# Mutations at the interface of a minibinder with malonate decarboxylase subunit beta

The starting design was a 71-residue minibinder that laid three strands, a long loop and a helix against a largely helical surface of biotin-independent malonate decarboxylase subunit beta. All structures and binding effects were computed, not measured, and may be mistaken.

Target: MMAATTKTSAQSWYEASARQRIEALADAGSFHEFIGPEQRETSPHLAIFDLPQQFDDGIVIGRCRLDGASVLVAAQEGRFMGGAFGEVHGAKLTGLLRAARALDLDVLILFDTGGVRLQEANAGELAIAEIMRAVIEARQAGVRVIGLIGGRAGCYGGGSLIAGTCSSLIVSEHGRISVSGPEVIETNKGVEEFDSRDRALVWRTMGGKHRYLIGGADIFVDDEALAFRQAAIEARRIERRYDLATLEAEQKRLERRLERFGKAEDAVEIWQTIGIGAPTEIPGLPTDEFLRRTADKREDADDAR

Starting design: MNNFFFLNKIGKGLVIVIFRPSPEEAYKFLNGVSLVEIESEEELEKTLKFLRDKFGYTEEELEEIKNFYYS

Computed backbone of the complex, before any changes:
């Protein structure tokens, strides 16, 4: 027997905090937090920083190295208000993206969000628009903005809109991405058509396996922090083109998808349509088997992102 | 059917950002954006033709893009 699988404990991305995810991504000892706890001792706004929930406002931003290269990183904390965007939360992300453009550094965004805070709805909606503009401006300057999605809160609402502007998306099976949350879809469709309490339905319609199979996400990984790190290193090699030919190709691909499965009611129907055998087995497959069985059937990833 | 777009300058050129929302299909398809960099009049004319022919942009929308490019 050549080797047993000798695996030290693998940190689950789904279960990790924002700071744990950053520590797992970053080269050892390389993370430097912007507007961190240590800087509040020198700030004239110390009273604000003495309120930890208000201090980081559910998002950690900073700089680190990733396989020796300097990058900027933002991580949403889903445990704080479901990772929901507020005014300060959004401003931190916008500021990080503007710094990335100025410094010519790639950005990792570790999404974990249910969307915009009800308590700050107007400010939150404006924040989403400003973040999307900042992402686009960074991408125009040659910066890669890479989204990592696999946290407990998912990537919903305005978070999903921002994710859609990223250069690349990395998902685990838990990586739920949708503008409308499950409850909103149930309201619009009726519970007989879409039951938001049916976890299997939610995961197969907006989760990472589905998003990867139909080209919405670029890289699929296990729910392991090391797997997300390796995928982030790879994603920095993906090139994007912003020309008419790319727009033409993307439009043809999207029109074909609408023709083939725009009327489908379930992801299983879509997987069958693209030629995946035994599509009902997909949700239960381990990552290696999932990737092997679907490699030649997967839709090409979206080019415009 | 709404053609959501906005315009941004880069140097003397133009970037058109086209949002591709499908609210009824959001949970089946991921919404996204298309970026098209336009750095010449030739590129502008080709892009305007594509937007008219394929996306159904109105003459008013196309004129808005042209005016922004030359502004």
């Amino acid at each position: 027997m050549m080797a047993a699988t000798t695996k030290t404990s693998a940190q689950s991305w789904y279960e990790a905090s924002a700071r744990q995810r950053i520590e797992a991504l970053a080269d050892a000892g390389s993370f430097h937090e912007f507007i961190g706890p240590e800087q509040r001792e020198t700030s004239p706004h110390l009273a604000i920083f003495d309120l930890p929930q208000q201090f980081d406002d559910g998002i950690v931003i900073g700089r680190c190295r990733l396989d020796g290269a300097s990058v900027l990183v933002a991580a949403q904390e889903g445990r704080f208000m479901g990772g929901a965007f507020g005014e300060v939360h959004g401003a931190k992300l916008t500021g990080l993206l503007r710094a990335a453009r100025a410094l010519d550094l790639d950005v990792l965004i570790l999404f974990d969000t249910g969307g915009v805070r009800l308590q700050e709805a107007n400010a939150g909606e404006l924040a989403i628009a400003e973040i999307m503009r900042a992402v686009i401006e960074a991408r125009q300057a040659g910066v890669r903005v890479i989204g990592l999605i696999g946290g407990r809160a998912g990537c919903y609402g305005g978070g999903s809109l921002i994710a859609g502007t990223c250069s690349s998306l990395i998902v685990s099976e838990h990586g739920r991405i949708s503008v409308s949350g499950p409850e909103v879809i149930e309201t619009n469709k009726g519970v007989e058509e879409f039951d938001s309490r049916d976890r299997a339905l939610v995961w197969r319609t907006m989760g990472g396996k589905h998003r990867y199979l139909i080209g919405g996400a670029d890289i699929f990984v296990d729910d392991e922090a090391l797997a997300f790190r390796q995928a982030a290193i790879e994603a920095r090699r993906i090139e994007r083109r912003y020309d008419l030919a790319t727009l033409e190709a993307e439009q043809k691909r999207l029109e074909r998808r609408l023709e083939r499965f725009g009327k489908a009611e379930d992801a299983v129907e879509i997987w069958q349509t693209i030629g995946i055998g035994a599509p009902t087995e997909i949700p239960g497959l381990p990552t290696d088997e999932f990737l092997r069985r679907t490699a030649d059937k997967r839709e090409d990833a979206d080019d415009a992102r | 059917m709404n053609n959501f777009f906005f315009l941004n300058k880069i140097g003397k050129g133009l970037v058109i950002v086209i949002f591709r929302p499908s609210p009824e299909e959001a949970y089946k398809f991921l919404n996204g954006v298309s970026l098209v960099e336009i750095e010449s009049e030739e590129e502008l004319e080709k892009t305007l033709k594509f937007l008219r022919d394929k996306f159904g942009y109105t003459e008013e929308e196309l004129e808005e893009i042209k005016n922004f490019y030359y502004s």

The binder's strands covered target M132, I136 and Q140, and the third paired with the backbone of target Y242. Its loop reached between target I185 and L258, while its helix rested on target L244, L247 and Q251.

## The loop, the helix and the strand faces

The first mutant combined R20K, Y27W, F29L and F50M. Binder R20 had hydrogen-bonded to target Q251, Y27 had lain against target I185 and K189, F29 against target R257 and L258, and F50 against target L244 and L247. The mutant scored far below the starting design, which remained the baseline. It had no reliable pose, perhaps because three aromatic contacts were reshaped at once.

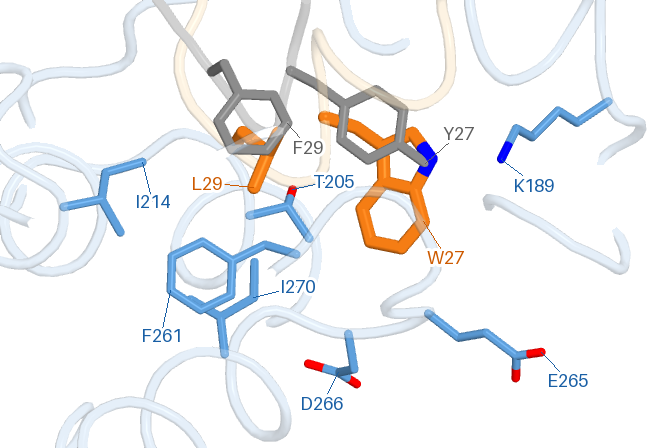
Y27W and F29L near target K189, T205 and F261, with old side chains in gray, new ones in orange and target residues in blue. These views use one predicted model apiece and draw its polar contacts as dashes; the description keeps to bonds found in a majority of the models.

V15A shortened a side chain resting on target Q140, and K54E reversed a charge paired with target E255. A large loss was predicted, and the binder could not be placed with confidence. Repulsion between the glutamates was plausible, though inseparable from the effect of trimming the valine.

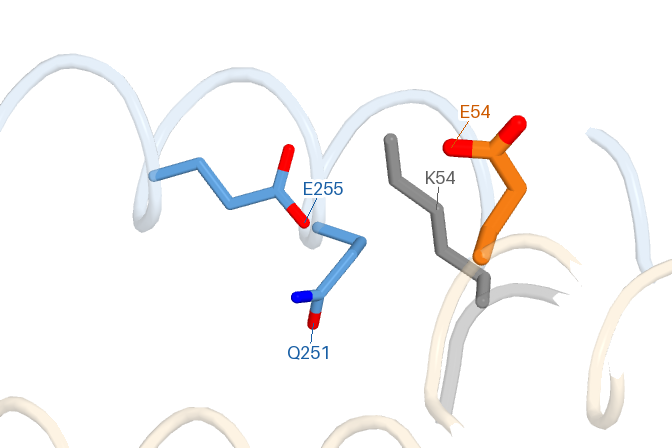
K54E, overlaid on the earlier pose, beside target Q251 and E255.

V17T and L35H changed neighbors of target I136, S34D a residue grazing target E250, and F50Y the ring on target L244 and L247. By the model, this mutant was far less likely to bind. No dependable pose emerged, possibly reflecting the cost of burying polar groups against nonpolar surfaces.

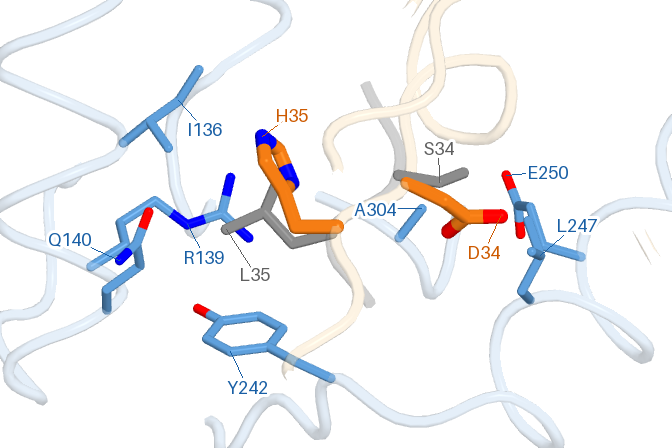
L35H and S34D, overlaid on the earlier pose, near target I136, Y242 and E250.

F19P and F29L replaced rings that had met target M132 and L258, respectively. The pair was computed to be highly unfavorable, leaving the pose unresolved. Proline lacks a backbone hydrogen-bond donor and may have disrupted the second strand.

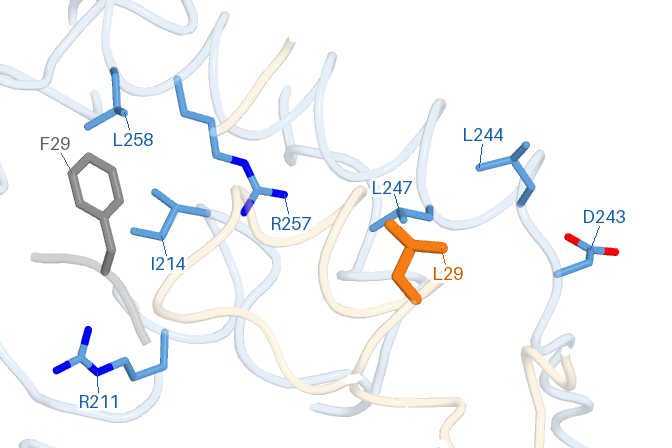
F29L, overlaid on the earlier pose, with target R211, R257 and L258.

G32S and K46M altered residues that had only brushed target G164 and L244, respectively. The modelled interface deteriorated sharply, with no settled placement. Such faint original contacts did not explain the result.

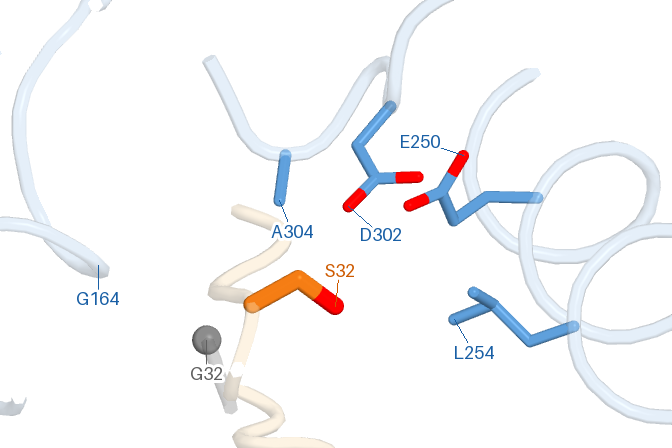
G32S near target G164, E250 and L254.

F6R and N31D changed marginal contacts with target I136 and G164, while Y27R and F50Y changed rings seated on target I185 and L247. This mutant fell far below the baseline and lacked a credible pose. Arginine near target K189 and R211 may have been repelled, but no mutation was isolated.

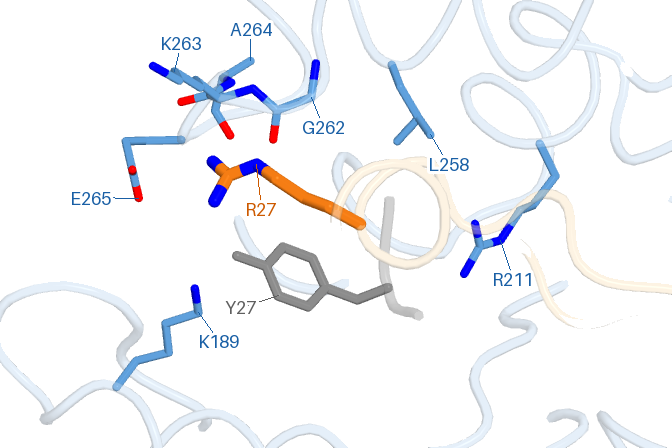
Y27R, overlaid on the earlier pose, near target K189, R211 and E265.

F19W enlarged the ring on target M132, and A26I enlarged a residue whose backbone bonded to target R211. The predicted loss was again large. The pose was uncertain, so crowding by either side chain remained a conjecture.

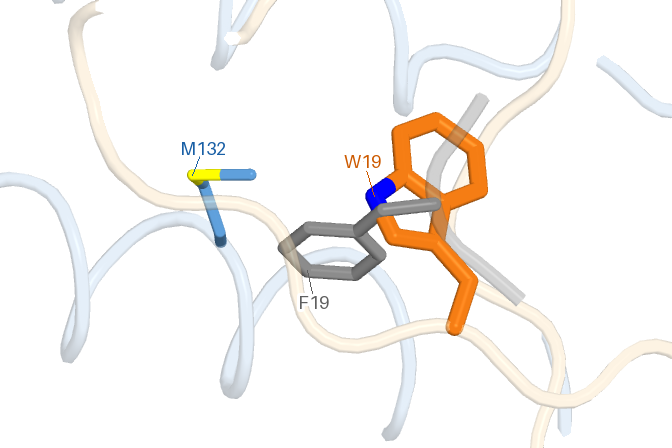
F19W, overlaid on the earlier pose, beside target M132.

## The outer strands and adjoining loop

A26N changed the same loop residue, alongside E37S at the backbone pairing with target Y242 and F55L at a contact with target Q251. The mutant scored far above the starting design and became the baseline. Binder S37 and L55 preserved their predecessors' contacts, whereas N26 had no stable partner. Elsewhere, binder N8 gained a hydrogen bond to target R133 and binder S34 one to target E250, while contacts with target I177 and T165 lapsed. A subtle reseating may have helped, since the mutated residues' own contacts did not explain the gain.

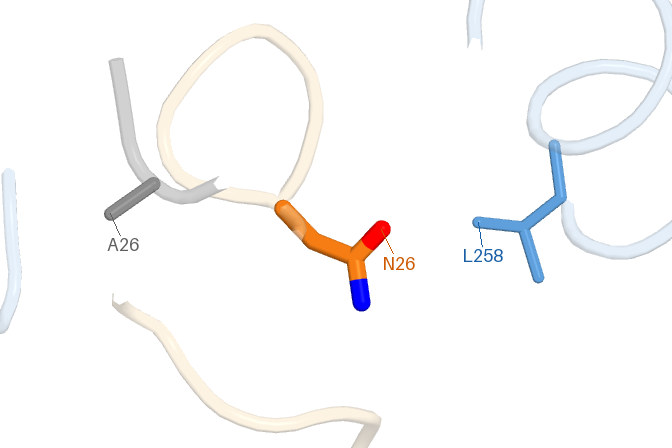
A26N near target L258, with the old binder overlaid on the new pose.

L35R replaced a leucine lying against target I136 and Y242, and E39D shortened a hydrogen-bond partner of target Q140. The combination was computed to be strongly unfavorable. The binder shifted, D39 lost its contact, and R35 sat close to target R139. Repulsion between these arginines probably contributed, despite a new backbone bond to target A304.

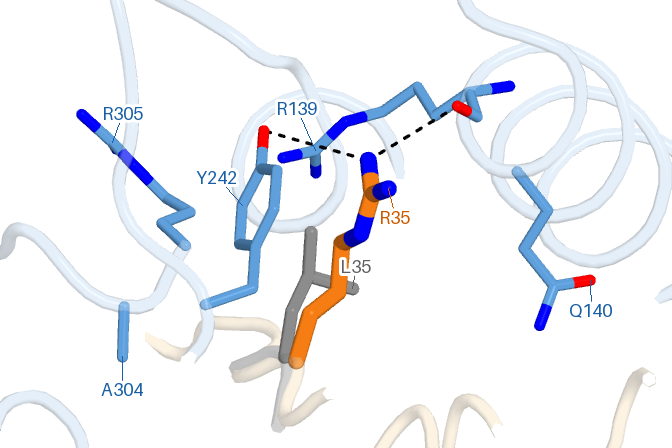
L35R near target R139, Y242 and A304, with the old binder overlaid on the new pose.

The next mutant carried V33A at target L161 and G164, S37A at target Y242, E39R at the bond to target Q140, and K54L at the salt bridge with target E255. Binding became far less likely, by the model, and no trustworthy pose was found. Giving up nonpolar bulk and polar pairings together may have been too costly.

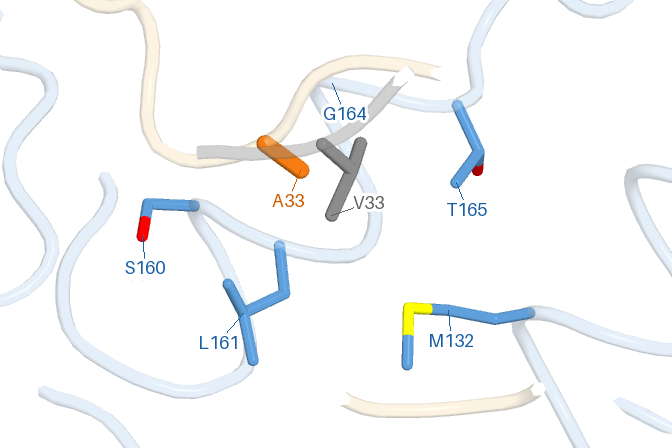
V33A near target L161, G164 and T165.

N8V replaced a hydrogen-bond partner of target R133, and L30G removed a side chain skimming target R211, I214 and L254. The modelled interface improved, and both mutations were carried forward. Binder V8 nestled against target R133 and I136, and the backbone of binder G30 bonded to target R211. Valine suits strands and nonpolar neighbors, while glycine may have let the loop approach more closely; either could have contributed.

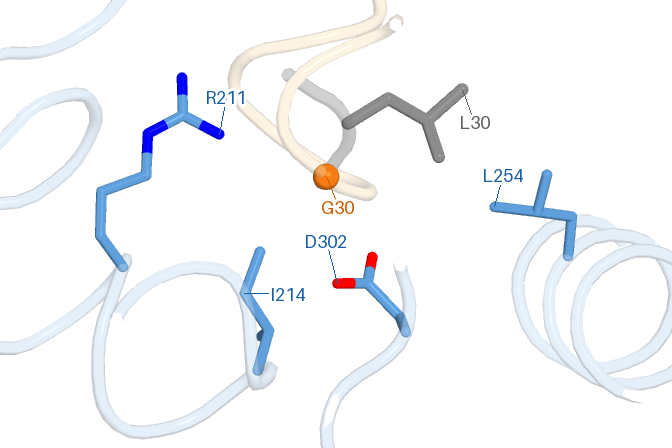
L30G near target R211, I214 and L254.

## The loop's groove and its flanks

E25R, K28Y and S37A were made together. Binder E25 had formed a salt bridge with target K189, K28 had sat near that lysine while bonding to the target backbone at G262 and A264, and S37 had paired with target Y242. The prediction was essentially unchanged, so the baseline stood. Binder R25 had no lasting contact, Y28 met target T205, A267 and I270, and A37 kept the backbone pairing. Relief of repulsion may have offset the lost salt bridge.

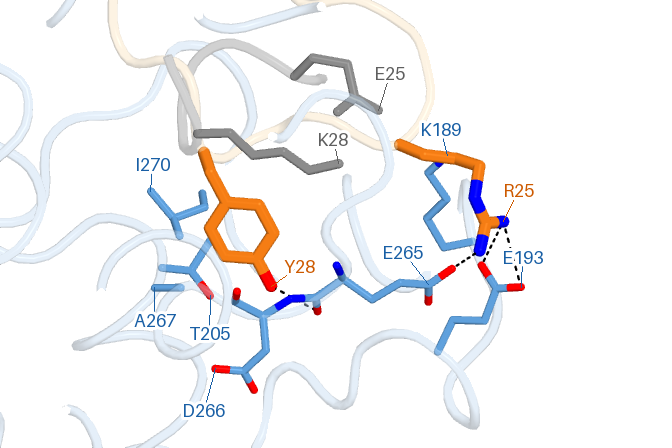
K28Y and E25R near target K189, T205 and I270.

P21F and E39Q changed residues with little or no target contact. They came with K28V, at the lysine near target K189, and F29L, at the ring on target R257, L258 and F261. A predicted gain made this mutant the baseline. Binder F21 now covered target L254, R257 and L258, and V28 fitted against target T205 and H210, its backbone bonding to target H210 and R211. Binder L29 retained most of the ring's neighbors, while Q39 stayed free. Added nonpolar contact and reduced repulsion were the likely reasons. F29L, present in earlier losses, was evidently tolerated here.

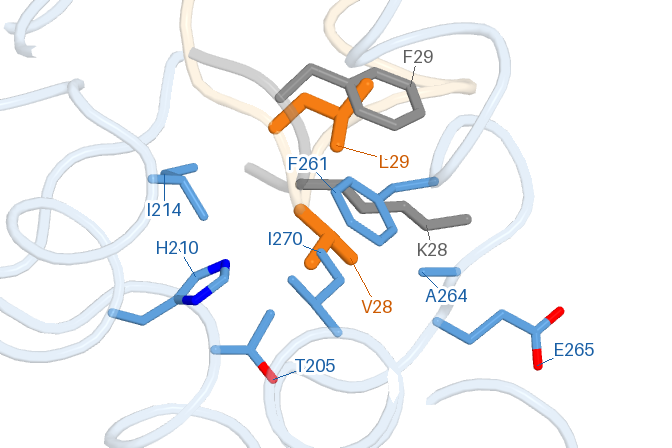
K28V and F29L near target T205, H210 and F261.

R20H replaced a partner of target Q251 and E255, E24D a residue at the fringe of target N188, and Y27V the ring against target I185, K189, F194 and T205. The mutant scored below the baseline. In a shifted pose, binder H20 kept only target L254, D24 remained peripheral, and V27 left the tyrosine's site for target H210 and I270. Binder F21 also lost contacts, suggesting that the arginine, the tyrosine or both had positioned the loop.

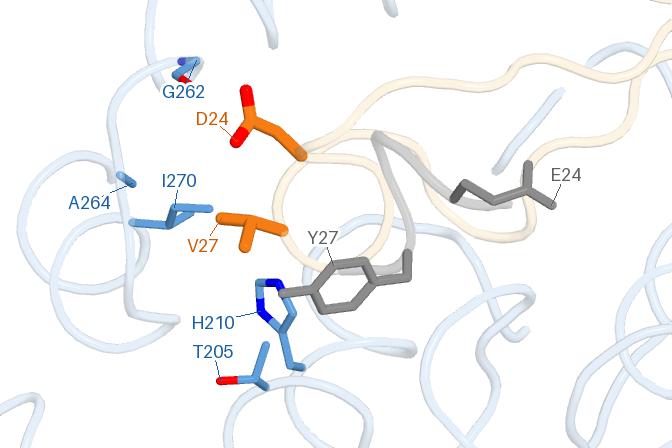
Y27V and E24D near target H210, A264 and I270, with the old binder overlaid on the new pose.

G30E added a side chain where glycine now only grazed target R211, and T47D placed a charge against target L244. The modelled interface deteriorated greatly. Although binder E30 formed a salt bridge with target R211, binder R20 lost its bridge to target E255, and F21 parted from target L254 and R257. The glutamate may have displaced the loop, or the aspartate may have suited its nonpolar neighbor poorly.

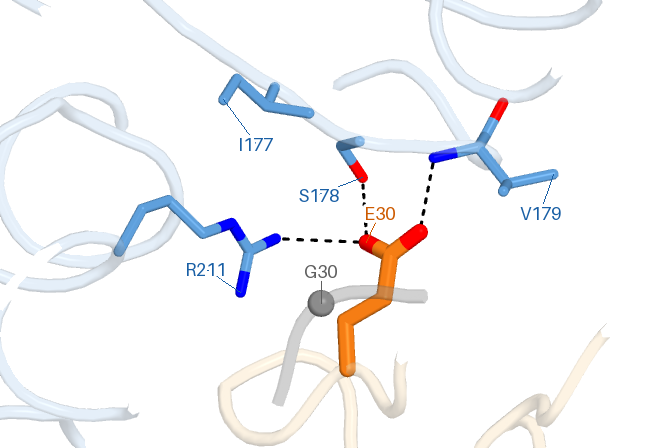
G30E near target S178, V179 and R211.

Y27V and L29I altered loop contacts with target I185 and L258, L35D a strand contact with target Y242, and F50Y the helix contact with target L244 and L247. A large loss was predicted, without a well-defined pose. Removing the loop's tyrosine while making nonpolar contacts more polar could have accounted for it.

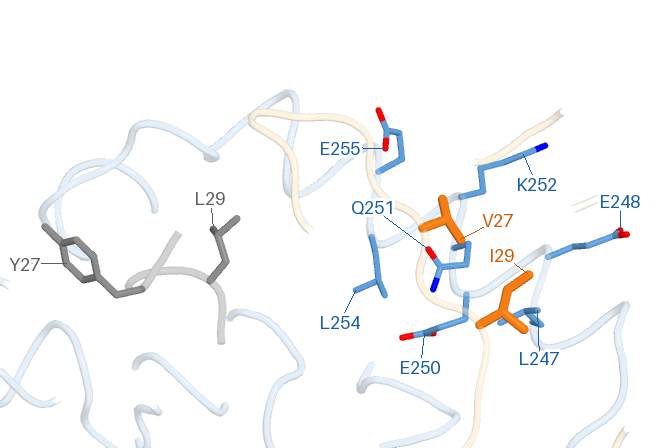
Y27V and L29I, overlaid on the earlier pose, with target Q251, L254 and E255.

## The whole interface

The best design carried N8V, P21F, A26N, K28V, F29L, L30G, E37S, E39Q and F55L. It scored far above the start and had a confidently predicted interface.

Final design: MNNFFFLVKIGKGLVIVIFRFSPEENYVLGNGVSLVSIQSEEELEKTLKFLRDKLGYTEEELEEIKNFYYS

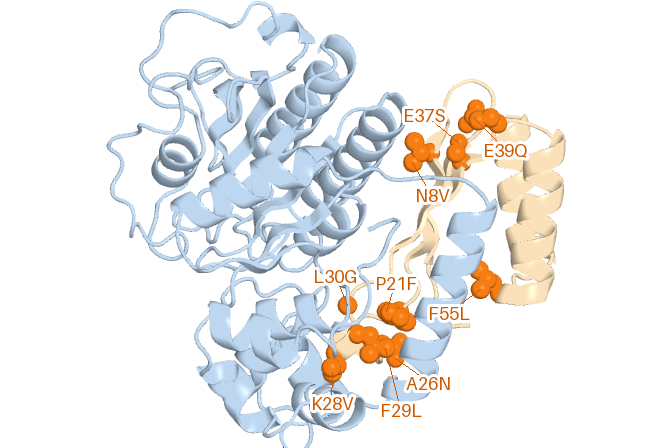
The final complex, with the target in pale blue, the binder in pale orange and side chains differing from the start as orange spheres.

The predictions favored a nonpolar strand face, with binder F6, V8, V15, V17 and F19 covering the target helix around M132 and I136. Binder L35 lay on target Y242, and binder V36 and F50 on target L247. Binder position 37 paired through its backbone, which it did as glutamate, serine or alanine.

In the binder's loop, the favored arrangement had aromatic residues at 21 and 27, facing target L254 and I185, aliphatic residues at 28 and 29, and glycine at 30. Charges were complementary, with binder R20 at target E255 and binder E25 at target K189.

The predictions disfavored mutants that put like charges beside target R139 or E255, polar residues at binder position 35, or acids at binder positions 30 and 47, as well as every mutant replacing binder F19, Y27 or F50. Because mutations always came in groups, each of these preferences remained an inference.